Client: The target is Fe2+ transport system protein A from the Bacteroidota/Chlorobiota group: MNLSELAIGESATISAFTDQEMSVKLMEMGCLPGESVKLEQVAPLGDPIAITVAGYKLSLRKSEAATVLLTK

The starting nanobody is: QVQLVESGGGVVQPGRSLRLSCAASGFTISDYFMGWYRQAPGKQRELVASIVGNNGHTNYADSVKGRFTISRDNSKNTMYLQMNSLKPEDTAVYYCARKKETLLDDDEDNFYWGQGTQVTVSS

Computed backbone of the complex, before any changes:
Amino acid sequence: MNLSELAIGESATISAFTDQEMSVKLMEMGCLPGESVKLEQVAPLGDPIAITVAGYKLSLRKSEAATVLLTK
Amino acid sequence: QVQLVESGGGVVQPGRSLRLSCAASGFTISDYFMGWYRQAPGKQRELVASIVGNNGHTNYADSVKGRFTISRDNSKNTMYLQMNSLKPEDTAVYYCARKKETLLDDDEDNFYWGQGTQVTVSS
């Protein structure tokens, strides 16, 4: 599953990335393999989403989130 | 209100060290993306180092890896940049920054900026 598929309030663990260039940006923001993420909010139009990761809130477009693979 | 105050800049000879400090107020630095940026004359502002979130994950520009170390003291709400083995090409105004919105977007409008501190490395 990927990060764009989480339900509000659901948590999971980052396992891998599908986009090399996007992964550099995501890891700079603290989205590392093994980190826990929780979906906090989805904007009214369904995009962007807000997650908690590394002890802070990060906003992502769904297209960015879809590049993040998860395990539960 | 968000405030960022840099200090520690100066004029030094090549090979010497400096330590920059960024005192933050109005927010808790461990809740955000914090970074050191620099701008040399005639160049665009560039990321030097960053530290993000409660976990304190760090990142460095390739040009400074192994020479610079970003750190913070959460009890003082202060971020630091230890700059070792300084080179003339490190000459720039150094800025402390916090992202306003924690997005992947790096537009300068998405940051709070300090006033900057000048670092000059010259013989």
């Amino acid at each position: 599953m990927n990060l764009s598929e989480l339900a509000i309030g659901e948590s999971a663990t980052i396992s891998a990335f599908t986009d090399q260039e996007m992964s550099v940006k995501l890891m700079e923001m603290g989205c590392l393999p093994g980190e826990s993420v929780k979906l906090e909010q989805v904007a009214p139009l369904g995009d962007p989403i807000a997650i908690t990761v590394a002890g802070y809130k990060l906003s992502l477009r769904k297209s960015e989130a879809a590049t993040v693979l998860l395990t539960k | 209100q968000v405030q960022l105050v840099e200090s520690g800049g100066g004029v030094v000879q090549p090979g010497r060290s400096l330590r920059l400090s960024c005192a933050a107020s109005g927010f808790t630095i461990s809740d955000y993306f914090m970074g050191w940026y620099r701008q040399a004359p005639g160049k665009q502002r560039e990321l030097v180092a960053s530290i993000v979130g409660n976990n304190g994950h760090t990142n460095y520009a390739d040009s400074v890896k192994g020479r610079f170390t970003i750190s913070r003291d959460n009890s003082k709400n202060t971020m630091y940049l230890q700059m070792n083995s300084l080179k003339p090409e490190d000459t720039a105004v150094y800025y402390c920054a916090r992202k306003k919105e924690t997005l992947l977007d790096d537009d300068e409008d998405n940051f709070y900026w300090g006033q900057g501190t000048q670092v000059t490395v010259s013989s």

Consultant: All structures and effects on binding here are computed predictions, not measurements.

Client: Numbering each chain sequentially, binder Ser30 has no steady target contact, while Lys99 rests against target Met29. Would Ser30Gln/Lys99Phe strengthen the grip?

Consultant: No, the predicted grip is far weaker. The candidate cannot be placed reliably on the target, so no contacts show which substitution is responsible. The starting design remains the parent.

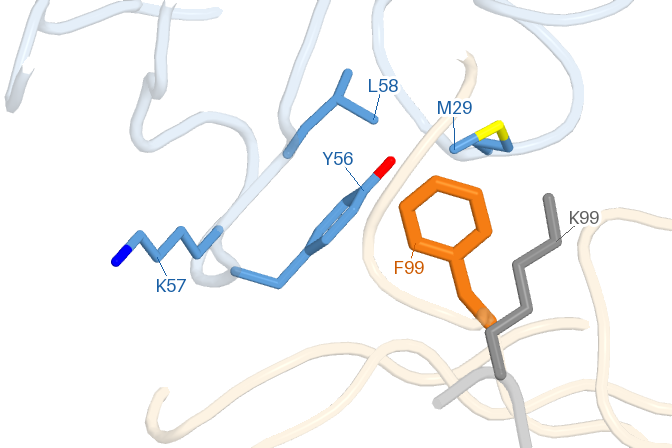
Lys99Phe is shown with the old side chain gray, the new one orange, and target Met29, Tyr56, Lys57 and Leu58 blue. Each close-up shows one of several predicted models, with close polar atoms joined by dashes; the description keeps to bonds found in a majority of the models.

Client: Binder Asn59 lies against target Glu28. How does Ser30His/Asn59Tyr alter the interaction?

Consultant: The modelled interaction is essentially unaltered, so the parent stays. His30 finds no steady partner, and Tyr59 touches target Met27 and Glu28. Nearby hydrogen bonds are both gained and lost, perhaps cancelling out.

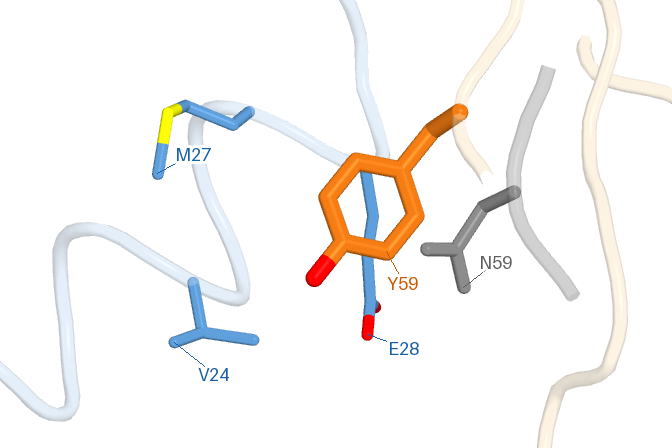
Asn59Tyr is shown with target Val24, Met27 and Glu28.

Client: Binder Asn55 hydrogen-bonds to target Glu35 and touches Ala54. Does Asn55Arg leave binding better or worse?

Consultant: Better, by prediction, and this becomes the parent. Arg55 forms a salt bridge with target Glu35 and a backbone hydrogen bond with Ala54. Binder His57 also engages Glu35, giving up its bond to the target's Met27 backbone. The gain may come from better seating of this CDR2 loop rather than the charge itself.

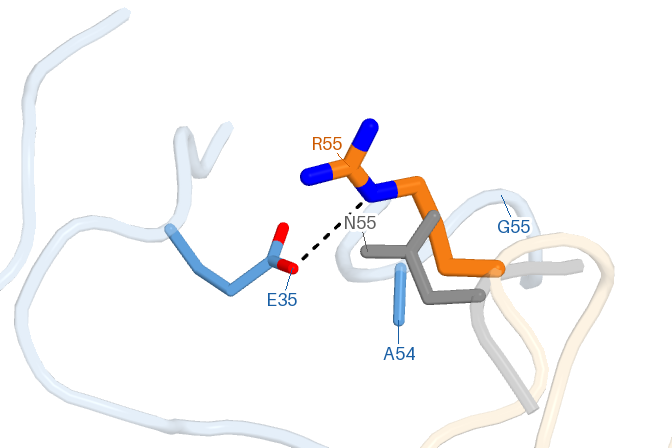
Asn55Arg is shown with target Glu35, Ala54 and Gly55.

Client: Binder Phe33 and Val52 both touch target Met29, and Val52 also meets Tyr56. Does Phe33Val/Val52Trp make a weaker binder?

Consultant: Yes, a far weaker one is predicted, with no dependable bound arrangement. Removing the ring could uncover Met29, and tryptophan could crowd the site, but their effects cannot be separated.

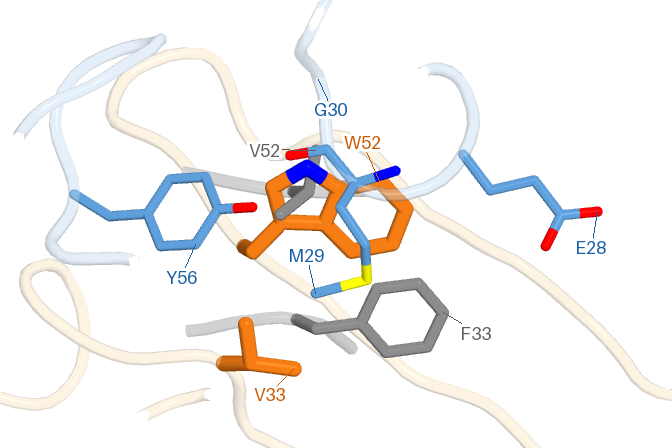
Phe33Val/Val52Trp is shown with target Glu28, Met29, Gly30 and Tyr56.

Client: Binder Asn54 hydrogen-bonds to the backbone of target Ala54 and Gly55, and Leu103 leans on target Ser59. Would Asn54Ser/Leu103Thr strengthen the grip?

Consultant: Yes, predicted binding is much stronger, and both substitutions carry forward. Ser54 keeps only the backbone bond to Ala54, while Thr103 just grazes target Met29, Leu58 and Ser59. A salt bridge from binder Asp106 to target Lys25 disappears. These contacts do not explain the gain, and neither substitution can be credited alone.

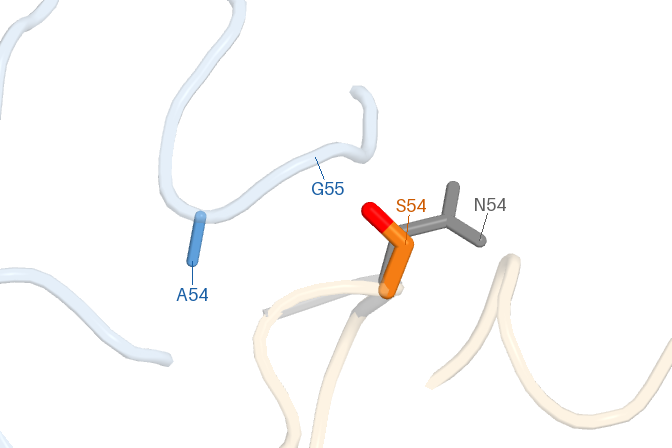
Asn54Ser is shown with target Ala54 and Gly55.

Client: Binder Ser54 has that backbone bond, while Thr102 touches target Tyr56 and bonds to the backbone of Lys57 and Ser59. How does Ser54Phe/Thr102Asn alter the interaction?

Consultant: The computed interaction is enhanced, making this the parent. The hydrogen bonds persist, Phe54 adds contact with target Gly55, and Asn102 reaches target Leu58. Closer packing along this stretch may help, through either substitution or both.

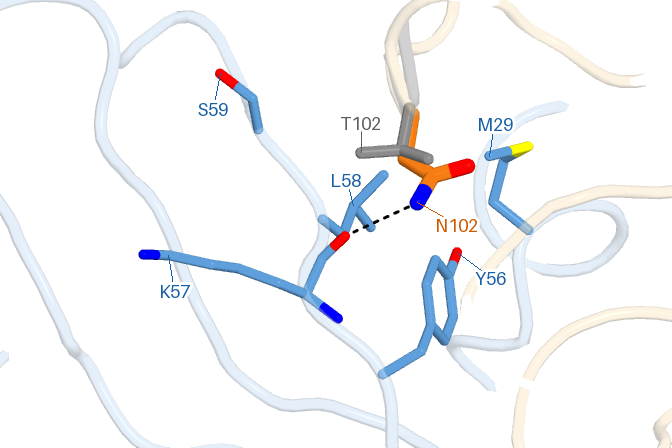
Thr102Asn is shown with target Met29, Tyr56, Lys57, Leu58 and Ser59.

Client: Binder Gly53 brushes target Ala54 and Tyr56. Binder His57 sits against target Gly30, Leu32 and Glu35, hydrogen-bonding to the last. Is Gly53Trp/His57Ile better or worse than the parent?

Consultant: Far worse, in the prediction. Trp53 makes no steady contact, and Ile57 keeps Gly30 and Leu32 but loses Glu35. Binder Phe54 now touches target Ala54 without its backbone bond, which suggests a displaced loop.

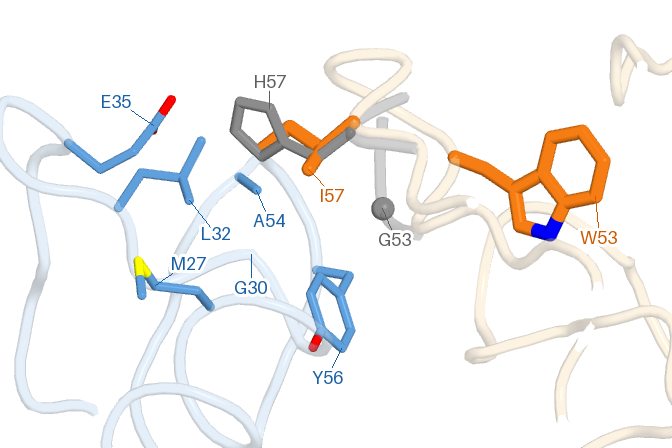
Gly53Trp/His57Ile is shown with target Gly30, Leu32, Glu35, Ala54 and Tyr56.

Client: In CDR3, Asn102 lies along the target strand from Tyr56 to Ser59, and Thr103 makes only glancing contact. I wonder whether Asn102Trp/Thr103Tyr makes a weaker binder.

Consultant: Yes, it is expected to be much weaker, and no reliable complex emerges. Two large rings may keep the loop from approaching the strand closely enough to hydrogen-bond, though either could be the obstacle.

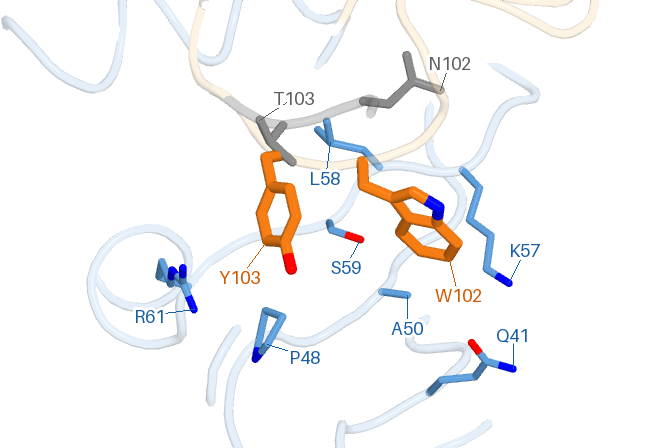
Asn102Trp/Thr103Tyr is shown with target residues including Lys57, Leu58, Ser59 and Arg61.

Client: Would Gly53Val alone, where the binder skims target Ala54 and Tyr56, strengthen the grip?

Consultant: No, it greatly weakens the modelled grip. Val53 gains no steady contact, binder Phe54 and Arg55 both lose their backbone bonds to target Ala54, and binder His57 loses its bond to Glu35. Since valine and tryptophan both accompany disrupted backbone bonding, the loop probably needs glycine's small size or unusual flexibility.

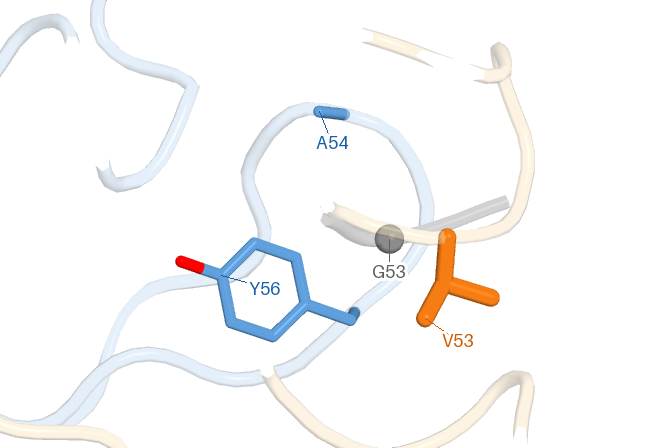
Gly53Val is shown with target Ala54 and Tyr56.

Client: Binder Leu104 nestles among target Lys25, Leu26, Met29, Leu60 and Glu64. How does Leu104Tyr alter the interaction?

Consultant: The predicted interaction is diminished. Tyr104 reaches target Met22 but loses Met29 and Leu60, while binder Asp106 picks up contact with Lys25. Branched leucine seems to fit the nonpolar part of this pocket better than a longer, flat ring with a hydroxyl.

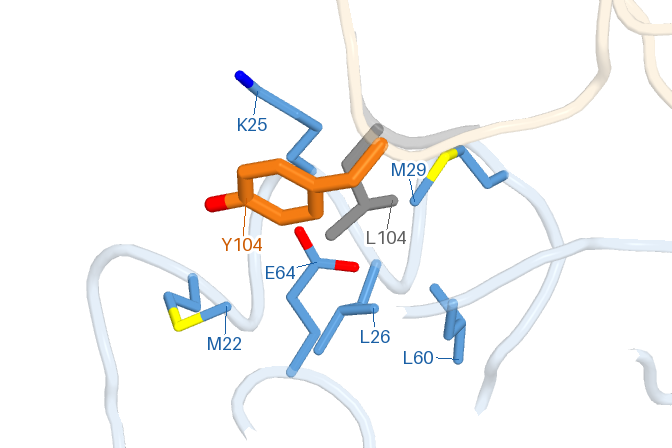
Leu104Tyr is shown with target Met22, Lys25, Leu26, Met29, Leu60 and Glu64.

Client: Binder Val52 rests on target Met29 and Tyr56. Does Val52Glu leave binding better or worse?

Consultant: Much worse, as computed. Glu52 still touches both and adds target Gly30, while binder His57 no longer packs against Glu35. The likely cost is stripping water from a charged carboxylate to set it against a largely nonpolar patch.

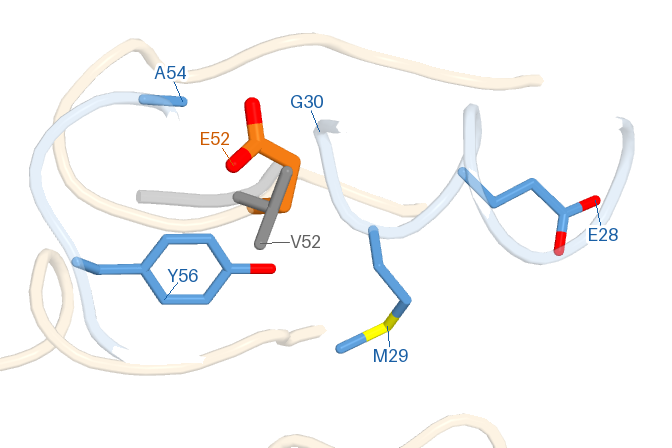
Val52Glu is shown with target Glu28, Met29, Gly30, Ala54 and Tyr56.

Client: Binder Phe54 shares a backbone bond with target Ala54 and touches Gly55. Might Phe54Asp make a weaker binder?

Consultant: Not weaker, just about equivalent in the prediction, and the parent stays. Asp54 keeps both contacts, although binder His57 lets go of target Glu35. With such different side chains tolerated, the backbone probably matters most here.

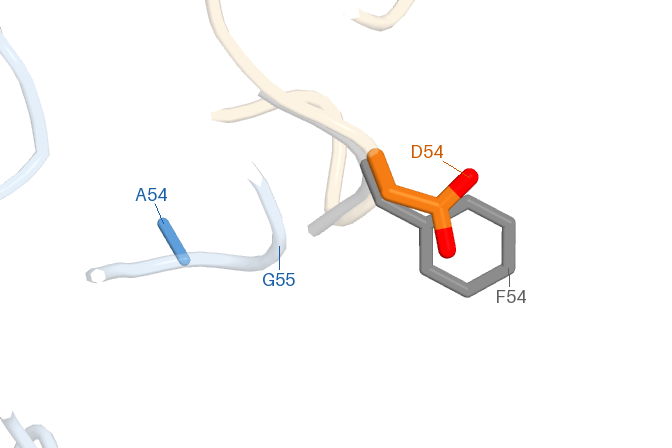
Phe54Asp is shown with target Ala54 and Gly55.

Client: In CDR1, Asp31 only brushes target Tyr56. Would Asp31Ser strengthen the grip?

Consultant: No, predicted binding stays roughly where it is, and the parent is kept. Ser31 touches Tyr56 just as lightly, so the charge appears to contribute little.

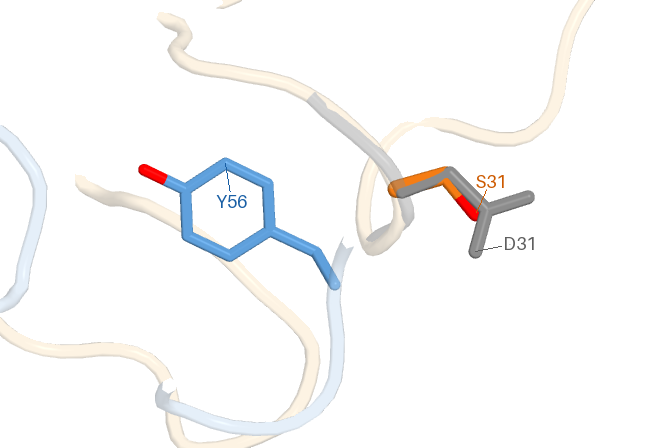
Asp31Ser is shown with target Tyr56.

Client: How does Asp31Asn, at that same light contact, alter the interaction?

Consultant: It leaves the computed interaction about the same and is not carried forward. The neutral amide also skims target Tyr56, consistent with a tolerant position at the rim.

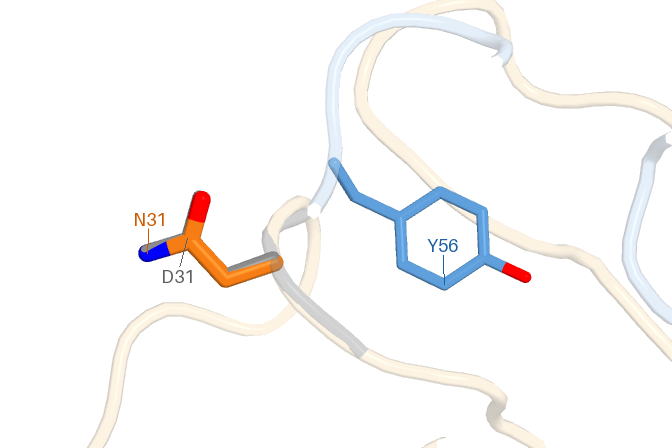
Asp31Asn is shown with target Tyr56.

Client: Binder Arg55 has its salt bridge to target Glu35, plus packing and a backbone bond with Ala54. Is Arg55Thr better or worse than the parent?

Consultant: Neither; predicted binding looks about equal, so arginine stays. Thr55 keeps the Ala54 contacts without the salt bridge. Binder His57 leaves target Gly30 and Glu35 and bonds to the Met27 backbone again. Arginine and threonine share the backbone bond that asparagine lacks, suggesting that it counts for more than the charge.

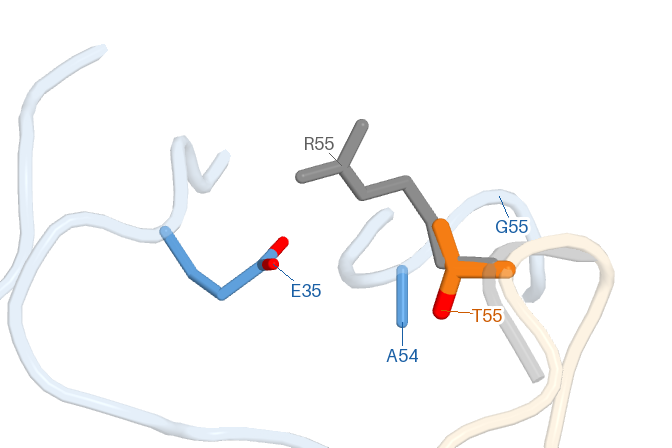
Arg55Thr is shown with target Glu35, Ala54 and Gly55.

Client: Binder Lys99 touches target Met29, and Asn102 bonds to the backbone of target Lys57 and Ser59. Does Lys99Tyr/Asn102Val make a weaker binder?

Consultant: Yes, far weaker by prediction, with no trustworthy placement on the target. Valine has no side-chain group for hydrogen bonding, and a ring at 99 may crowd Met29, but neither explanation is tested alone.

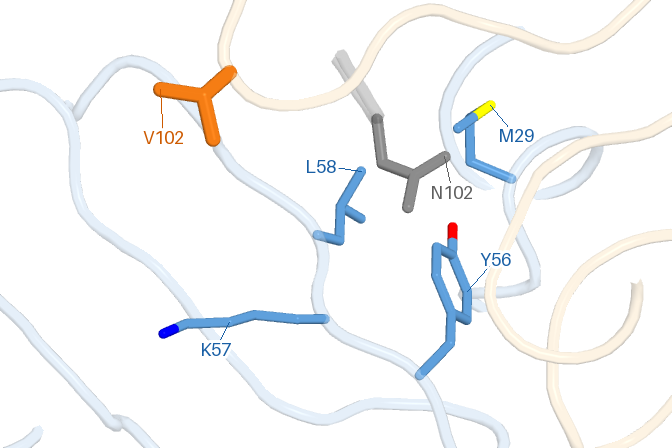
Asn102Val, laid onto the parent's pose, is shown with target Met29, Tyr56, Lys57 and Leu58.

Client: Which candidate ranks highest overall?

Consultant: The one carrying Asn54Phe/Asn55Arg/Thr102Asn/Leu103Thr, predicted to bind far better than the start: QVQLVESGGGVVQPGRSLRLSCAASGFTISDYFMGWYRQAPGKQRELVASIVGFRGHTNYADSVKGRFTISRDNSKNTMYLQMNSLKPEDTAVYYCARKKENTLDDDEDNFYWGQGTQVTVSS

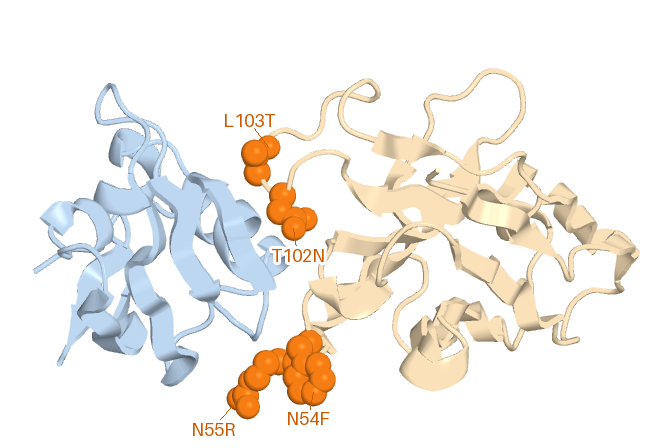
The final complex is shown with the target pale blue, the binder pale orange and side chains that differ from the start as orange spheres.

Client: What does this target want from a binder?

Consultant: The predictions favor nonpolar packing around target Met29, supplied by binder Phe33, Val52 and Leu104, with Lys99 alongside. A small hydrophobic side chain suits 52, and leucine suits 104 better than tyrosine.

They also favor hydrogen bonds to the target's backbone. Binder positions 54 and 55 pair with target Ala54, apparently helped by glycine at 53, while a compact polar residue at 102 bonds to target Lys57 and Ser59. The best design has a small threonine beside it at 103. Binder positions 31, 54 and 55 allow some variety, and the salt bridge to target Glu35 looks optional.

They argue against a negative charge at 52 and against replacing Gly53 with something bulky. Aromatic rings at 52, 99, 102 or 103 also look risky, though that evidence comes only from paired substitutions.